# Mutating an antibody Fv against acyl carrier protein

Our target was acyl carrier protein from Spirochaetales: MSNNEVFEKVKAIIADKLAVDEDSITRDSSFVNDLKADSMDILDLVSGFEEEFDITIPDDKGRAFETVGEAVDYLATLI

The starting Fv, numbered sequentially along each chain, was: VH: EVQLQQSGPELVQPGASVKISCKTSGYTDTKIAYHWVKQSHGKSLEWIGGINSNSGFTSYKQSFKDKATLTVDKSSSTAYMELNSLTSEDSAVYYCATKGFDYWGQGTLVTVSA VL: DILLTQSPAILSVSPGERVSFSCRASQSINRSLHWFQQRINGSPRLLIEYASTLQSGIPSRFSGSGSGTDFTLTINSVESEDIADYYCQQQSELPITFGSGTKLEIK

The two are predicted to dock like this:
């Protein structure tokens, strides 16, 4: 799966779980500062990524993502 | 203006259940999660759990997993917390709050009497 | 669970004085430390988020500082309306936890 294909799936998950406009999400979007995710939202998002891509994300790695692009790049290395 | 209106005080017997409501008004999109907090008399605030109204995702503090059940009715912008098998240790004020804890309900006093 | 230790339990100061509230975390929470005010019979009110960001509508006499494990809330000139309990809270990891609070009294 290409990095861009991963990005499109990640955007859809973020839009659904955070109730934000999918078209407003960029690779530079910050989960906390731009998308207003809190610690519960981060767990919800990570769970959504694990389910979508059929993978396991270590807890410390999931908490370390600052931007959408970071999450996408990490996920792309696993699938 | 955002407001969270909680249901009124409850006086109940041990073993009973209560369902507290928390209705949000005055805001639309970025306040899609609810947190619930317990404050016993003379004690600090204790997080019970949270629910994402859009996805339904819930998380609970371990000590509340068998005590509290969080639900949301998205169509009425109302979150609910049900507390079961009440004991005197459950007597407290219970708050709901929005994502980020920037808005809080007025609190619901639950009193469990013998 | 992350323990937040607030000290002292009670601060008693005169109007116009500078006061500082301490909150210490049992492990690093980076800047995910938030401050709340609770007046008697009131709900908690968010004052400061992410250690130092002042919430809209909160007077500029309130400020926050710190990172990692040691955090401070400061009121640079205490007013009578500031009589309340003050709590710190961490959101770095679940379960979300609060400190035990510091009561502010005005002499």
């Amino acid at each position: 799966m290409s990095n861009n294909e991963v990005f499109e799936k990640v955007k859809a998950i973020i839009a659904d779980k955070l109730a934000v406009d999918e078209d407003s999400i960029t690779r530079d979007s910050s989960f906390v500062n731009d998308l207003k995710a809190d610690s519960m939202d981060i767990l919800d998002l990570v769970s959504g990524f694990e389910e979508e891509f059929d993978i396991t994300i270590p807890d410390d790695k999931g908490r370390a993502f600052e931007t959408v692009g970071e999450a996408v790049d990490y996920l792309a290395t696993l699938i | 203006e955002v407001q969270l209106q909680q249901s009124g005080p409850e006086l109940v017997q041990p073993g009973a259940s209560v369902k507290i409501s928390c209705k949000t008004s005055g805001y639309t999109d970025t306040k899609i999660a609810y947190h619930w907090v317990k404050q016993s008399h003379g004690k600090s605030l204790e997080w019970i759990g949270g629910i994402n109204s859009n996805s339904g995702f819930t998380s609970y503090k371990q000590s509340f997993k068998d005590k509290a059940t969080l639900t949301v009715d998205k169509s009425s912008s109302t979150a609910y917390m049900e507390l079961n098998s009440l004991t005197s240790e459950d007597s407290a004020v219970y708050y709901c709050a929005t994502k980020g804890f920037d808005y809080w309900g007025q609190g619901t006093l639950v009193t469990v009497s013998a | 669970d992350i323990l937040l230790t607030q000290s002292p339990a009670i601060l008693s100061v005169s109007p116009g004085e500078r006061v500082s509230f301490s909150c210490r975390a049992s492990q690093s929470i980076n800047r995910s430390l938030h401050w709340f005010q609770q007046r008697i019979n009131g709900s908690p009110r968010l004052l400061i988020e992410y250690a130092s960001t002042l919430q809209s509508g909160i007077p500029s006499r309130f400020s926050g500082s710190g990172s990692g494990t040691d955090f401070t809330l400061t009121i640079n000139s205490v007013e009578s309306e500031d009589i309340a309990d003050y709590y710190c809270q961490q959101q770095s990891e679940l379960p979300i936890t609060f400190g035990s609070g510091t009561k502010l009294e005005i002499k």

The structures were computed rather than measured, so take every effect on binding as a prediction.

## VL S92A

For the VL S92A variant, binding to the target was predicted to persist unchanged. This CDR-L3 serine only grazed target S39, and alanine did the same, so the hydroxyl seemed to contribute little. The starting Fv remained the best design so far.

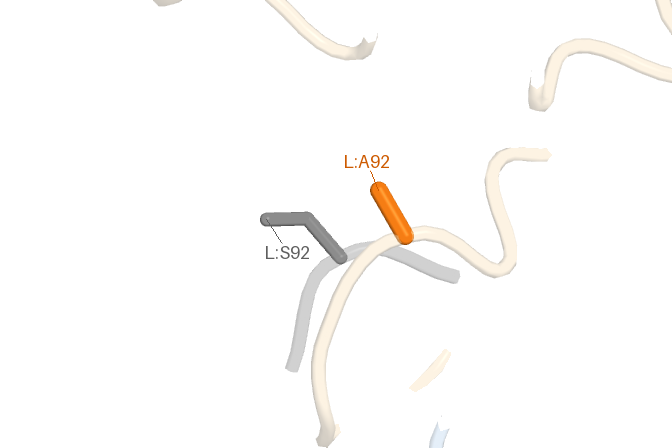
VL S92A is shown with the old side chain gray and the new one orange; target residues, blue in the close-ups, are too distant to appear here. These views use one predicted model apiece and draw its polar contacts as dashes; the text counts only contacts that most of the models share.

## VH S55L and VH S59L

Introduced into the starting Fv, VH S55L and S59L produced a predicted loss in binding. In CDR-H2, S55 had hydrogen-bonded to target D44, and S59 had rested against target M40. Leucine has no hydroxyl to offer an aspartate, which may have been part of the cost. But the variant could not be placed reliably on the target, and we could not blame either mutation alone. Both were dropped.

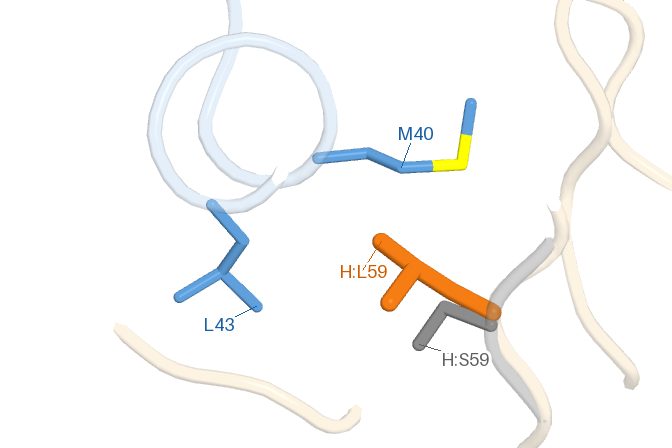
VH S59L is shown near target M40 and L43, with the variant laid onto the earlier design's pose.

## VH K99Y

The VH K99Y change hurt predicted binding. This CDR-H3 lysine had formed a salt bridge with target D41, one of several aspartates on that face of the target. Tyrosine replaced a flexible, positive side chain with a bulky, neutral ring, and no dependable binding pose emerged. Losing the charge pair was a plausible cause, and the lysine stayed.

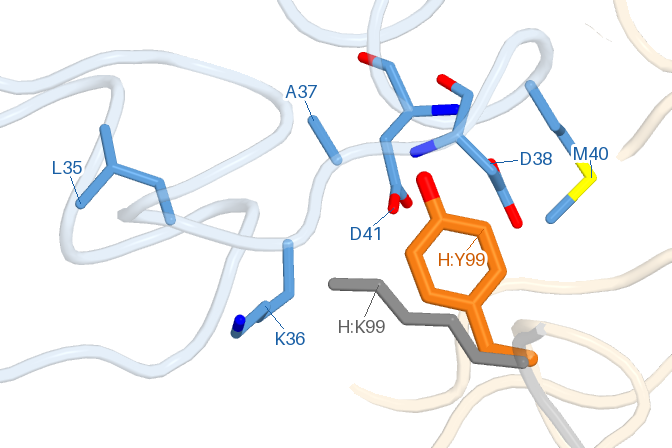
VH K99Y is overlaid on the earlier design's pose, among target residues including K36, D38 and D41.

## VL N30S

As a result of VL N30S, predicted affinity was neither gained nor lost. Neither asparagine nor serine kept up a contact with the target from this CDR-L1 position, so exchanging one small polar residue for another had little to disturb. The mutation was not kept.

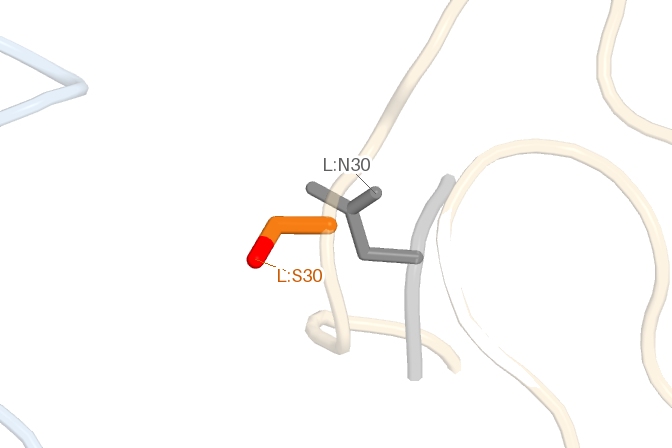
VL N30S is shown with no target residue close enough to draw.

## VH I51V and VH N54Y

Modelled binding strength for the variant with VH I51V and N54Y seemed lower than for the best design so far. These CDR-H2 residues had made only glancing contacts, I51 with target M40 and N54 with target D16. Afterwards the pose was uncertain. A smaller side chain at one site or a large ring at the other could have unsettled the loop, but the contacts did not tell us. The pair was discarded.

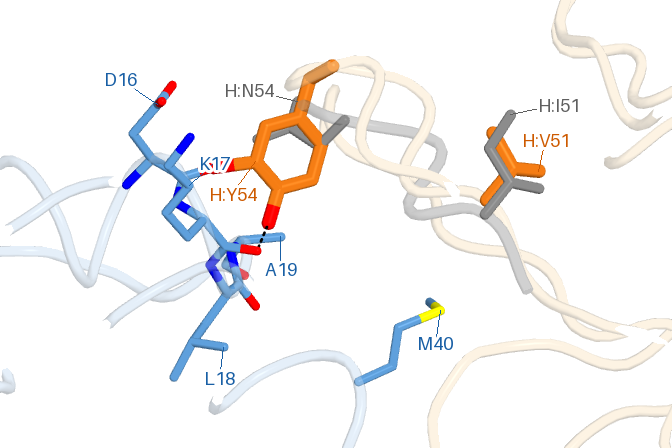
VH N54Y and I51V are shown with target D16, K17, L18, A19 and M40.

## VH K99D

For the VH K99D variant, binding was predicted to deteriorate. Here the lysine that paired with target D41 became a negative residue, which that aspartate would tend to repel, and again the complex could not be modelled with confidence. A neutral ring and an acid had now both fared worse, suggesting that the positive charge mattered. We still had the starting Fv.

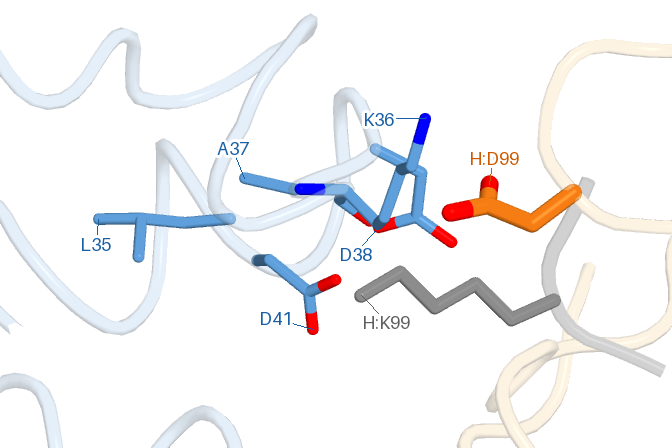
VH K99D is shown with target L35, K36, A37, D38 and D41.

## VL I29V and VL Q91D

Introduced together, VL I29V and Q91D produced a gain in computed binding. VL position 29, in CDR-L1, had no lasting target contact before or after. In CDR-L3, Q91 had used its backbone to hydrogen-bond to target S39. D91 kept that bond and added one between its own backbone and that of S39.

Notice that the new bond did not involve the carboxylate, so the loop may simply have sat better against the target. We could not divide the credit between the mutations, and both entered the best design so far.

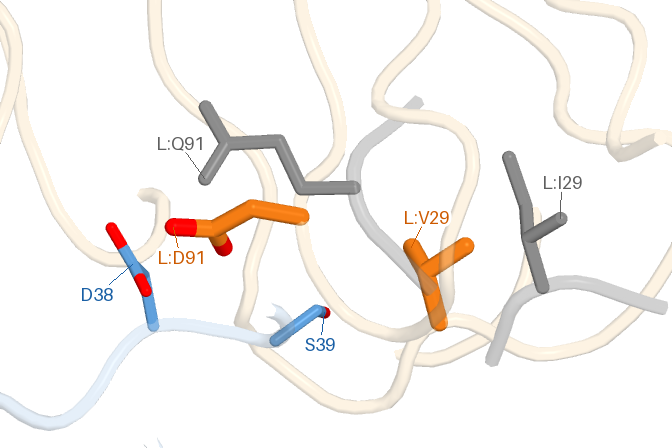
VL Q91D and I29V are shown with target D38 and S39.

## VL I96M

The VL I96M change helped predicted binding. Isoleucine at this CDR-L3 position had made no consistent contact, whereas methionine lay against target D38. Methionine is longer, unbranched and more flexible, so it probably reached a surface that isoleucine could not. Even a charged residue like aspartate offers some surface for a neutral neighbour to cover. The mutation was carried forward.

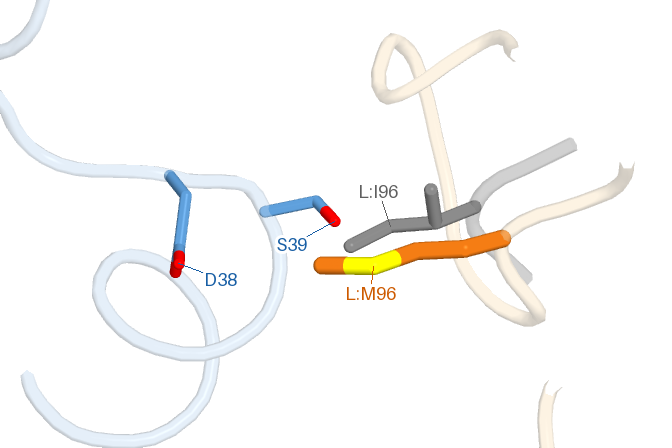
VL I96M is shown beside target D38 and S39.

## VL E93R

As a result of VL E93R, predicted affinity toward the target was gained. You might have guessed otherwise, because this CDR-L3 glutamate had formed a salt bridge with target R63. The new arginine lay against R63, bringing positive charges close together.

Arginines can stack their flat guanidinium groups, and an exposed salt bridge is often worth little because water competes for both partners. Close packing may therefore have outweighed the repulsion. VL R93 joined the best design so far.

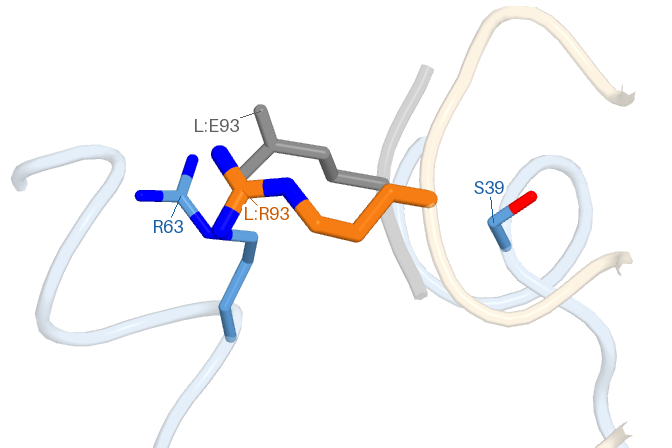
VL E93R is shown with target S39 and R63.

## VL N30S and VL R93E

With VL N30S and R93E, modelled binding strength seemed lower than for the best design so far. VL position 30 still made no regular contact, while E93 recovered its salt bridge with target R63.

The effects spread further. VH H35 gained a hydrogen bond to target D38, as did VH S55 to target D44, but VL Y50 lost its contact with target K36. VL D91 exchanged the bonds from its backbone to target S39 for one from its side chain to the S39 backbone. Since N30S alone had been neutral earlier, the reversal at position 93 was the likelier cause. Neither mutation was kept.

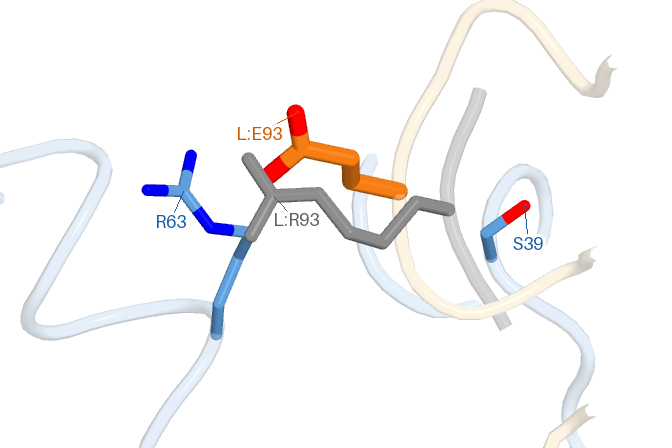
VL R93E is shown with target S39 and R63.

## VH D29F and VL S52T

For the variant with VH D29F and VL S52T, predicted binding stayed about the same. Neither site, in CDR-H1 and CDR-L2 respectively, engaged the target consistently with either side chain. Elsewhere, VH S55 gained a hydrogen bond to target D44 without any evident net benefit, and the pair was set aside.

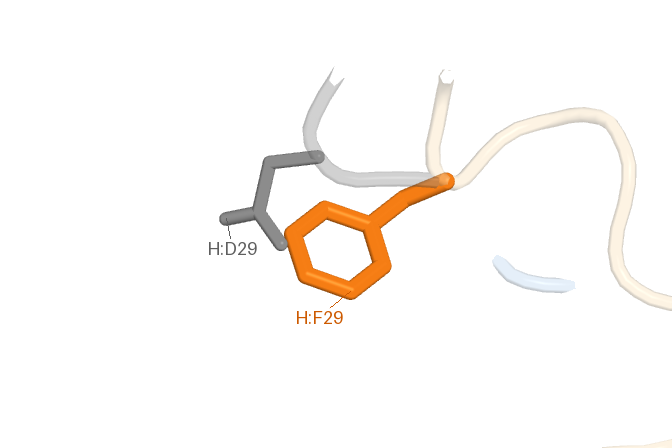
VH D29F is shown with the old binder laid onto the new pose and no target residue near enough to draw.

## VH K31F and VH N52D

Introduced into the best design so far, VH K31F and N52D produced a large loss in predicted binding. K31, in CDR-H1, had formed a salt bridge with target D16 and leaned on target A19, and phenylalanine kept neither contact. N52, in CDR-H2, had hydrogen-bonded to target D44 and the backbone of target K17. Aspartate lost those bonds and put a negative charge beside D44.

Asparagine and aspartate have nearly the same shape, but the amide can donate hydrogen bonds and the carboxylate cannot. Either mutation could thus have been costly against this acidic surface, and both were rejected.

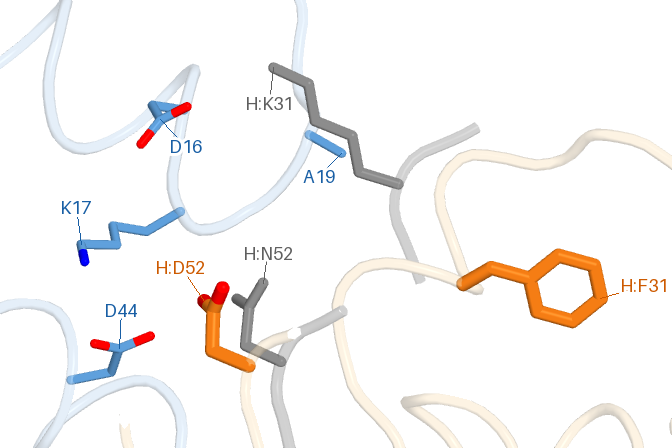
VH N52D and K31F are shown with target D16, K17, A19 and D44.

## VH D29F and VL S92A

The combined VH D29F and VL S92A change helped computed binding. VH position 29 still had no persistent contact, and VL A92 brushed target S39 just as serine had, so the contacts did not explain the gain. We had seen each mutation in a neutral variant, S92A alone in the starting Fv and D29F alongside VL S52T. Their effect may have depended on the surrounding sequence. Both were carried forward.

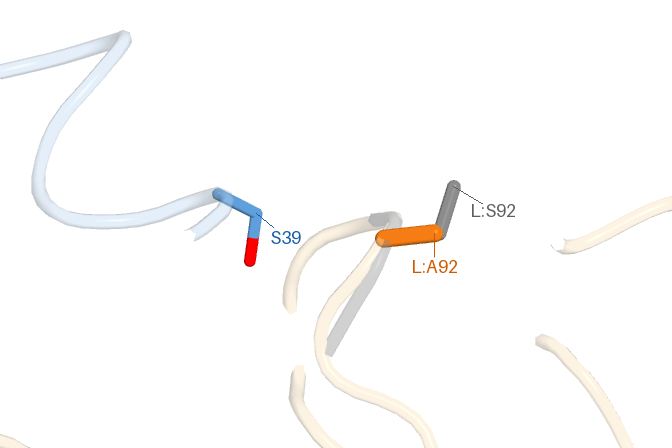
VL S92A is shown next to target S39.

## VL M96R

As a result of VL M96R, predicted affinity was lost. Where methionine had rested on target D38, arginine formed a salt bridge with it. But consider the rest of CDR-L3: VL D91 lost its packing against D38 and its backbone-to-backbone bond with target S39, and VL R93 no longer lay against target R63. Accommodating the larger, charged side chain apparently cost more than the salt bridge returned, so methionine stayed.

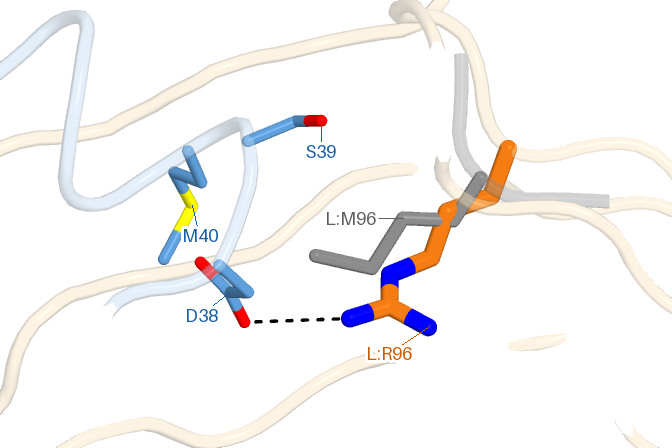
VL M96R is shown with target D38, S39 and M40.

## VH S59Y

Modelled binding strength for the VH S59Y variant seemed level with the best design so far. Serine had contacted target M40, and tyrosine extended that contact to target L43. There was evidently room for a ring beside this hydrophobic patch, but covering more of it brought no clear advantage. The serine was retained.

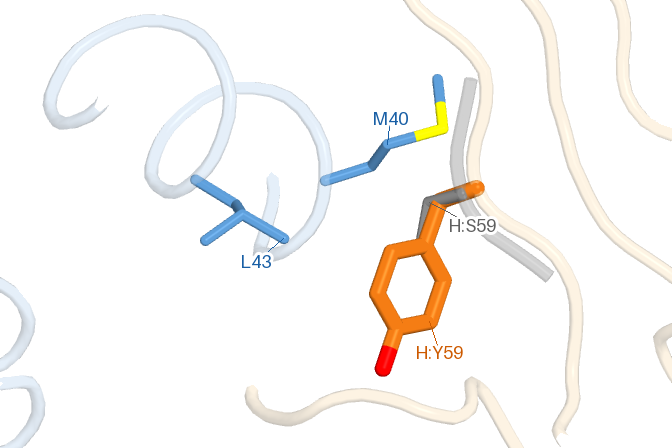
VH S59Y is shown with target M40 and L43.

## VH F57I and VL D91N

For the variant with VH F57I and VL D91N, binding was predicted to deteriorate sharply. F57, in CDR-H2, had spread across target M40, L43 and D44, and the smaller isoleucine lost M40. VL N91 preserved the contacts with target D38 and S39 while removing a negative charge near D38.

Elsewhere, VH N52, N54 and K99 lost hydrogen bonds to the target backbone at K17, D16 and K36, respectively. A salt bridge from VH K31 to target D16 and a hydrogen bond from VL Y50 to the target K36 backbone appeared, but did not compensate. Losing the aromatic ring was a tempting explanation, although no variant isolated it. Both mutations were dropped.

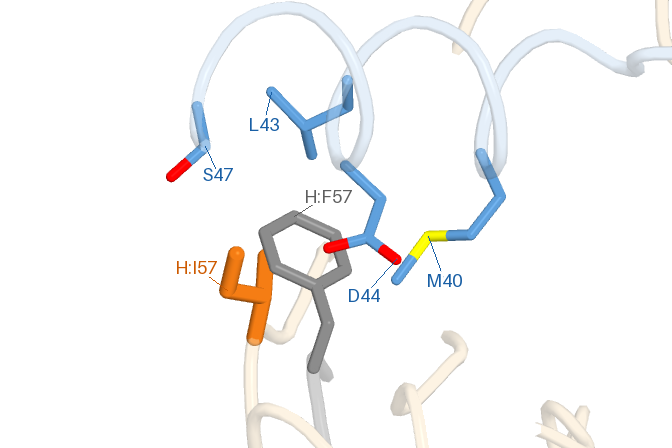
VH F57I is shown with target M40, L43, D44 and S47.

## VL L94T

Introduced into the best design so far, VL L94T produced no net change in predicted binding. This CDR-L3 leucine had touched target S39, M40 and L43. The smaller, more polar threonine kept S39 and L43, so contact with M40 seemed dispensable from this position. With nothing gained, leucine stayed.

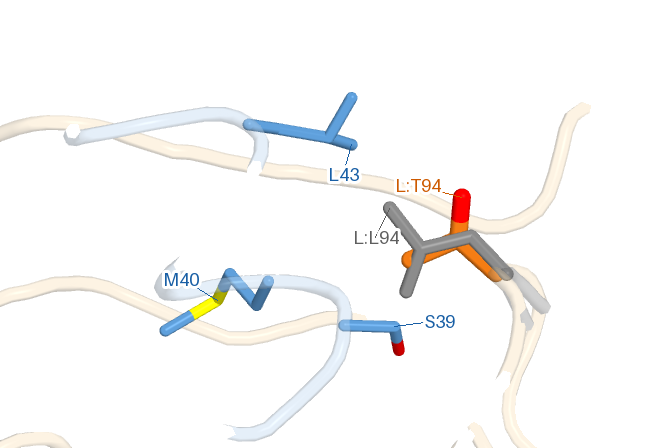
VL L94T is shown with target S39, M40 and L43.

## VL S32I

The VL S32I change hurt modelled binding. This CDR-L1 serine had lightly touched target V32, yet isoleucine formed no stable contact with that hydrophobic neighbour. Meanwhile, VH N52 lost its hydrogen bond to target D44, and VL D91 lost its backbone-to-backbone bond with target S39. The branched side chain may have shifted the overall fit, and it was not kept.

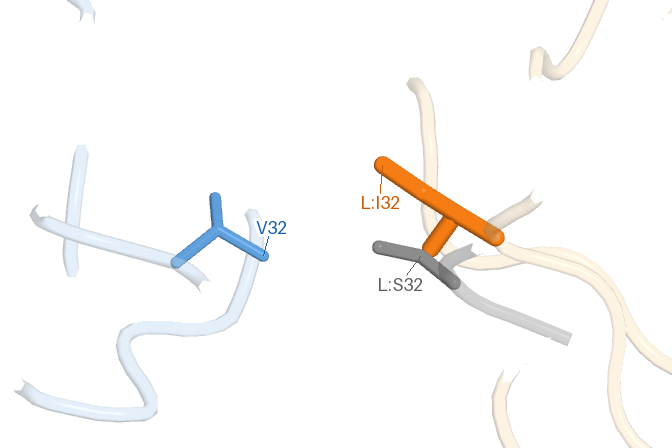
VL S32I is shown with target V32.

## VH D29F with VL I29V, Q91D, S92A, E93R and I96M

The best design overall combined VH D29F with VL I29V, Q91D, S92A, E93R and I96M. It was predicted to bind far better than the starting Fv, and its interface was modelled with confidence.

Its sequence was: VH: EVQLQQSGPELVQPGASVKISCKTSGYTFTKIAYHWVKQSHGKSLEWIGGINSNSGFTSYKQSFKDKATLTVDKSSSTAYMELNSLTSEDSAVYYCATKGFDYWGQGTLVTVSA VL: DILLTQSPAILSVSPGERVSFSCRASQSVNRSLHWFQQRINGSPRLLIEYASTLQSGIPSRFSGSGSGTDFTLTINSVESEDIADYYCQQDARLPMTFGSGTKLEIK

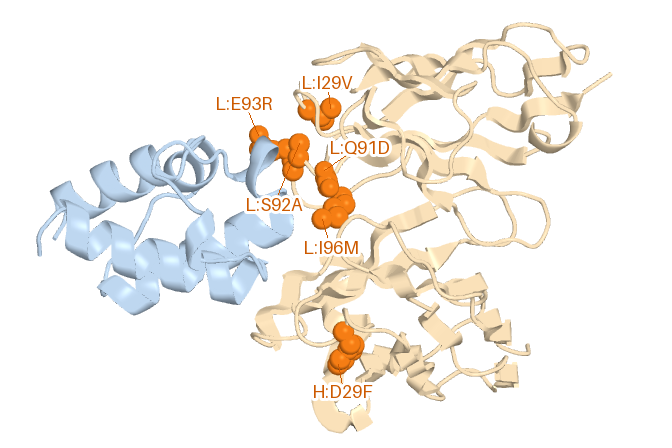
The whole final complex is shown with the target pale blue, the binder pale orange and the side chains that differ from the start as orange spheres.

So what did this target want? On VH, the predictions favored a positive side chain at 99 for target D41, and hydrogen-bonding amides at 52 and 54 for target D44, D16 and the nearby backbone. The favored design covered target M40 and L43 with an aromatic ring at VH 57, supported by VH H35, VH S59 and VL L94. Of these, VH 59 tolerated tyrosine and VL 94 tolerated threonine.

On VL, the predictions favored a close-fitting CDR-L3, with the backbone of D91 bonded to target S39, a flexible, neutral methionine at 96 against target D38, and arginine at 93 against target R63.

They argued against giving up the charge at VH 99 or putting a bulky, branched residue at VL 32. Less certainly, because the mutations came in pairs, they disfavored an acid at VH 52, phenylalanine at VH 31, large replacements at VH 54 and 55, and losing the ring at VH 57. Finally, a new salt bridge was no guarantee: at VL 93 and 96, predicted binding was stronger with the side chains that packed against the target and preserved the loop's backbone bonds.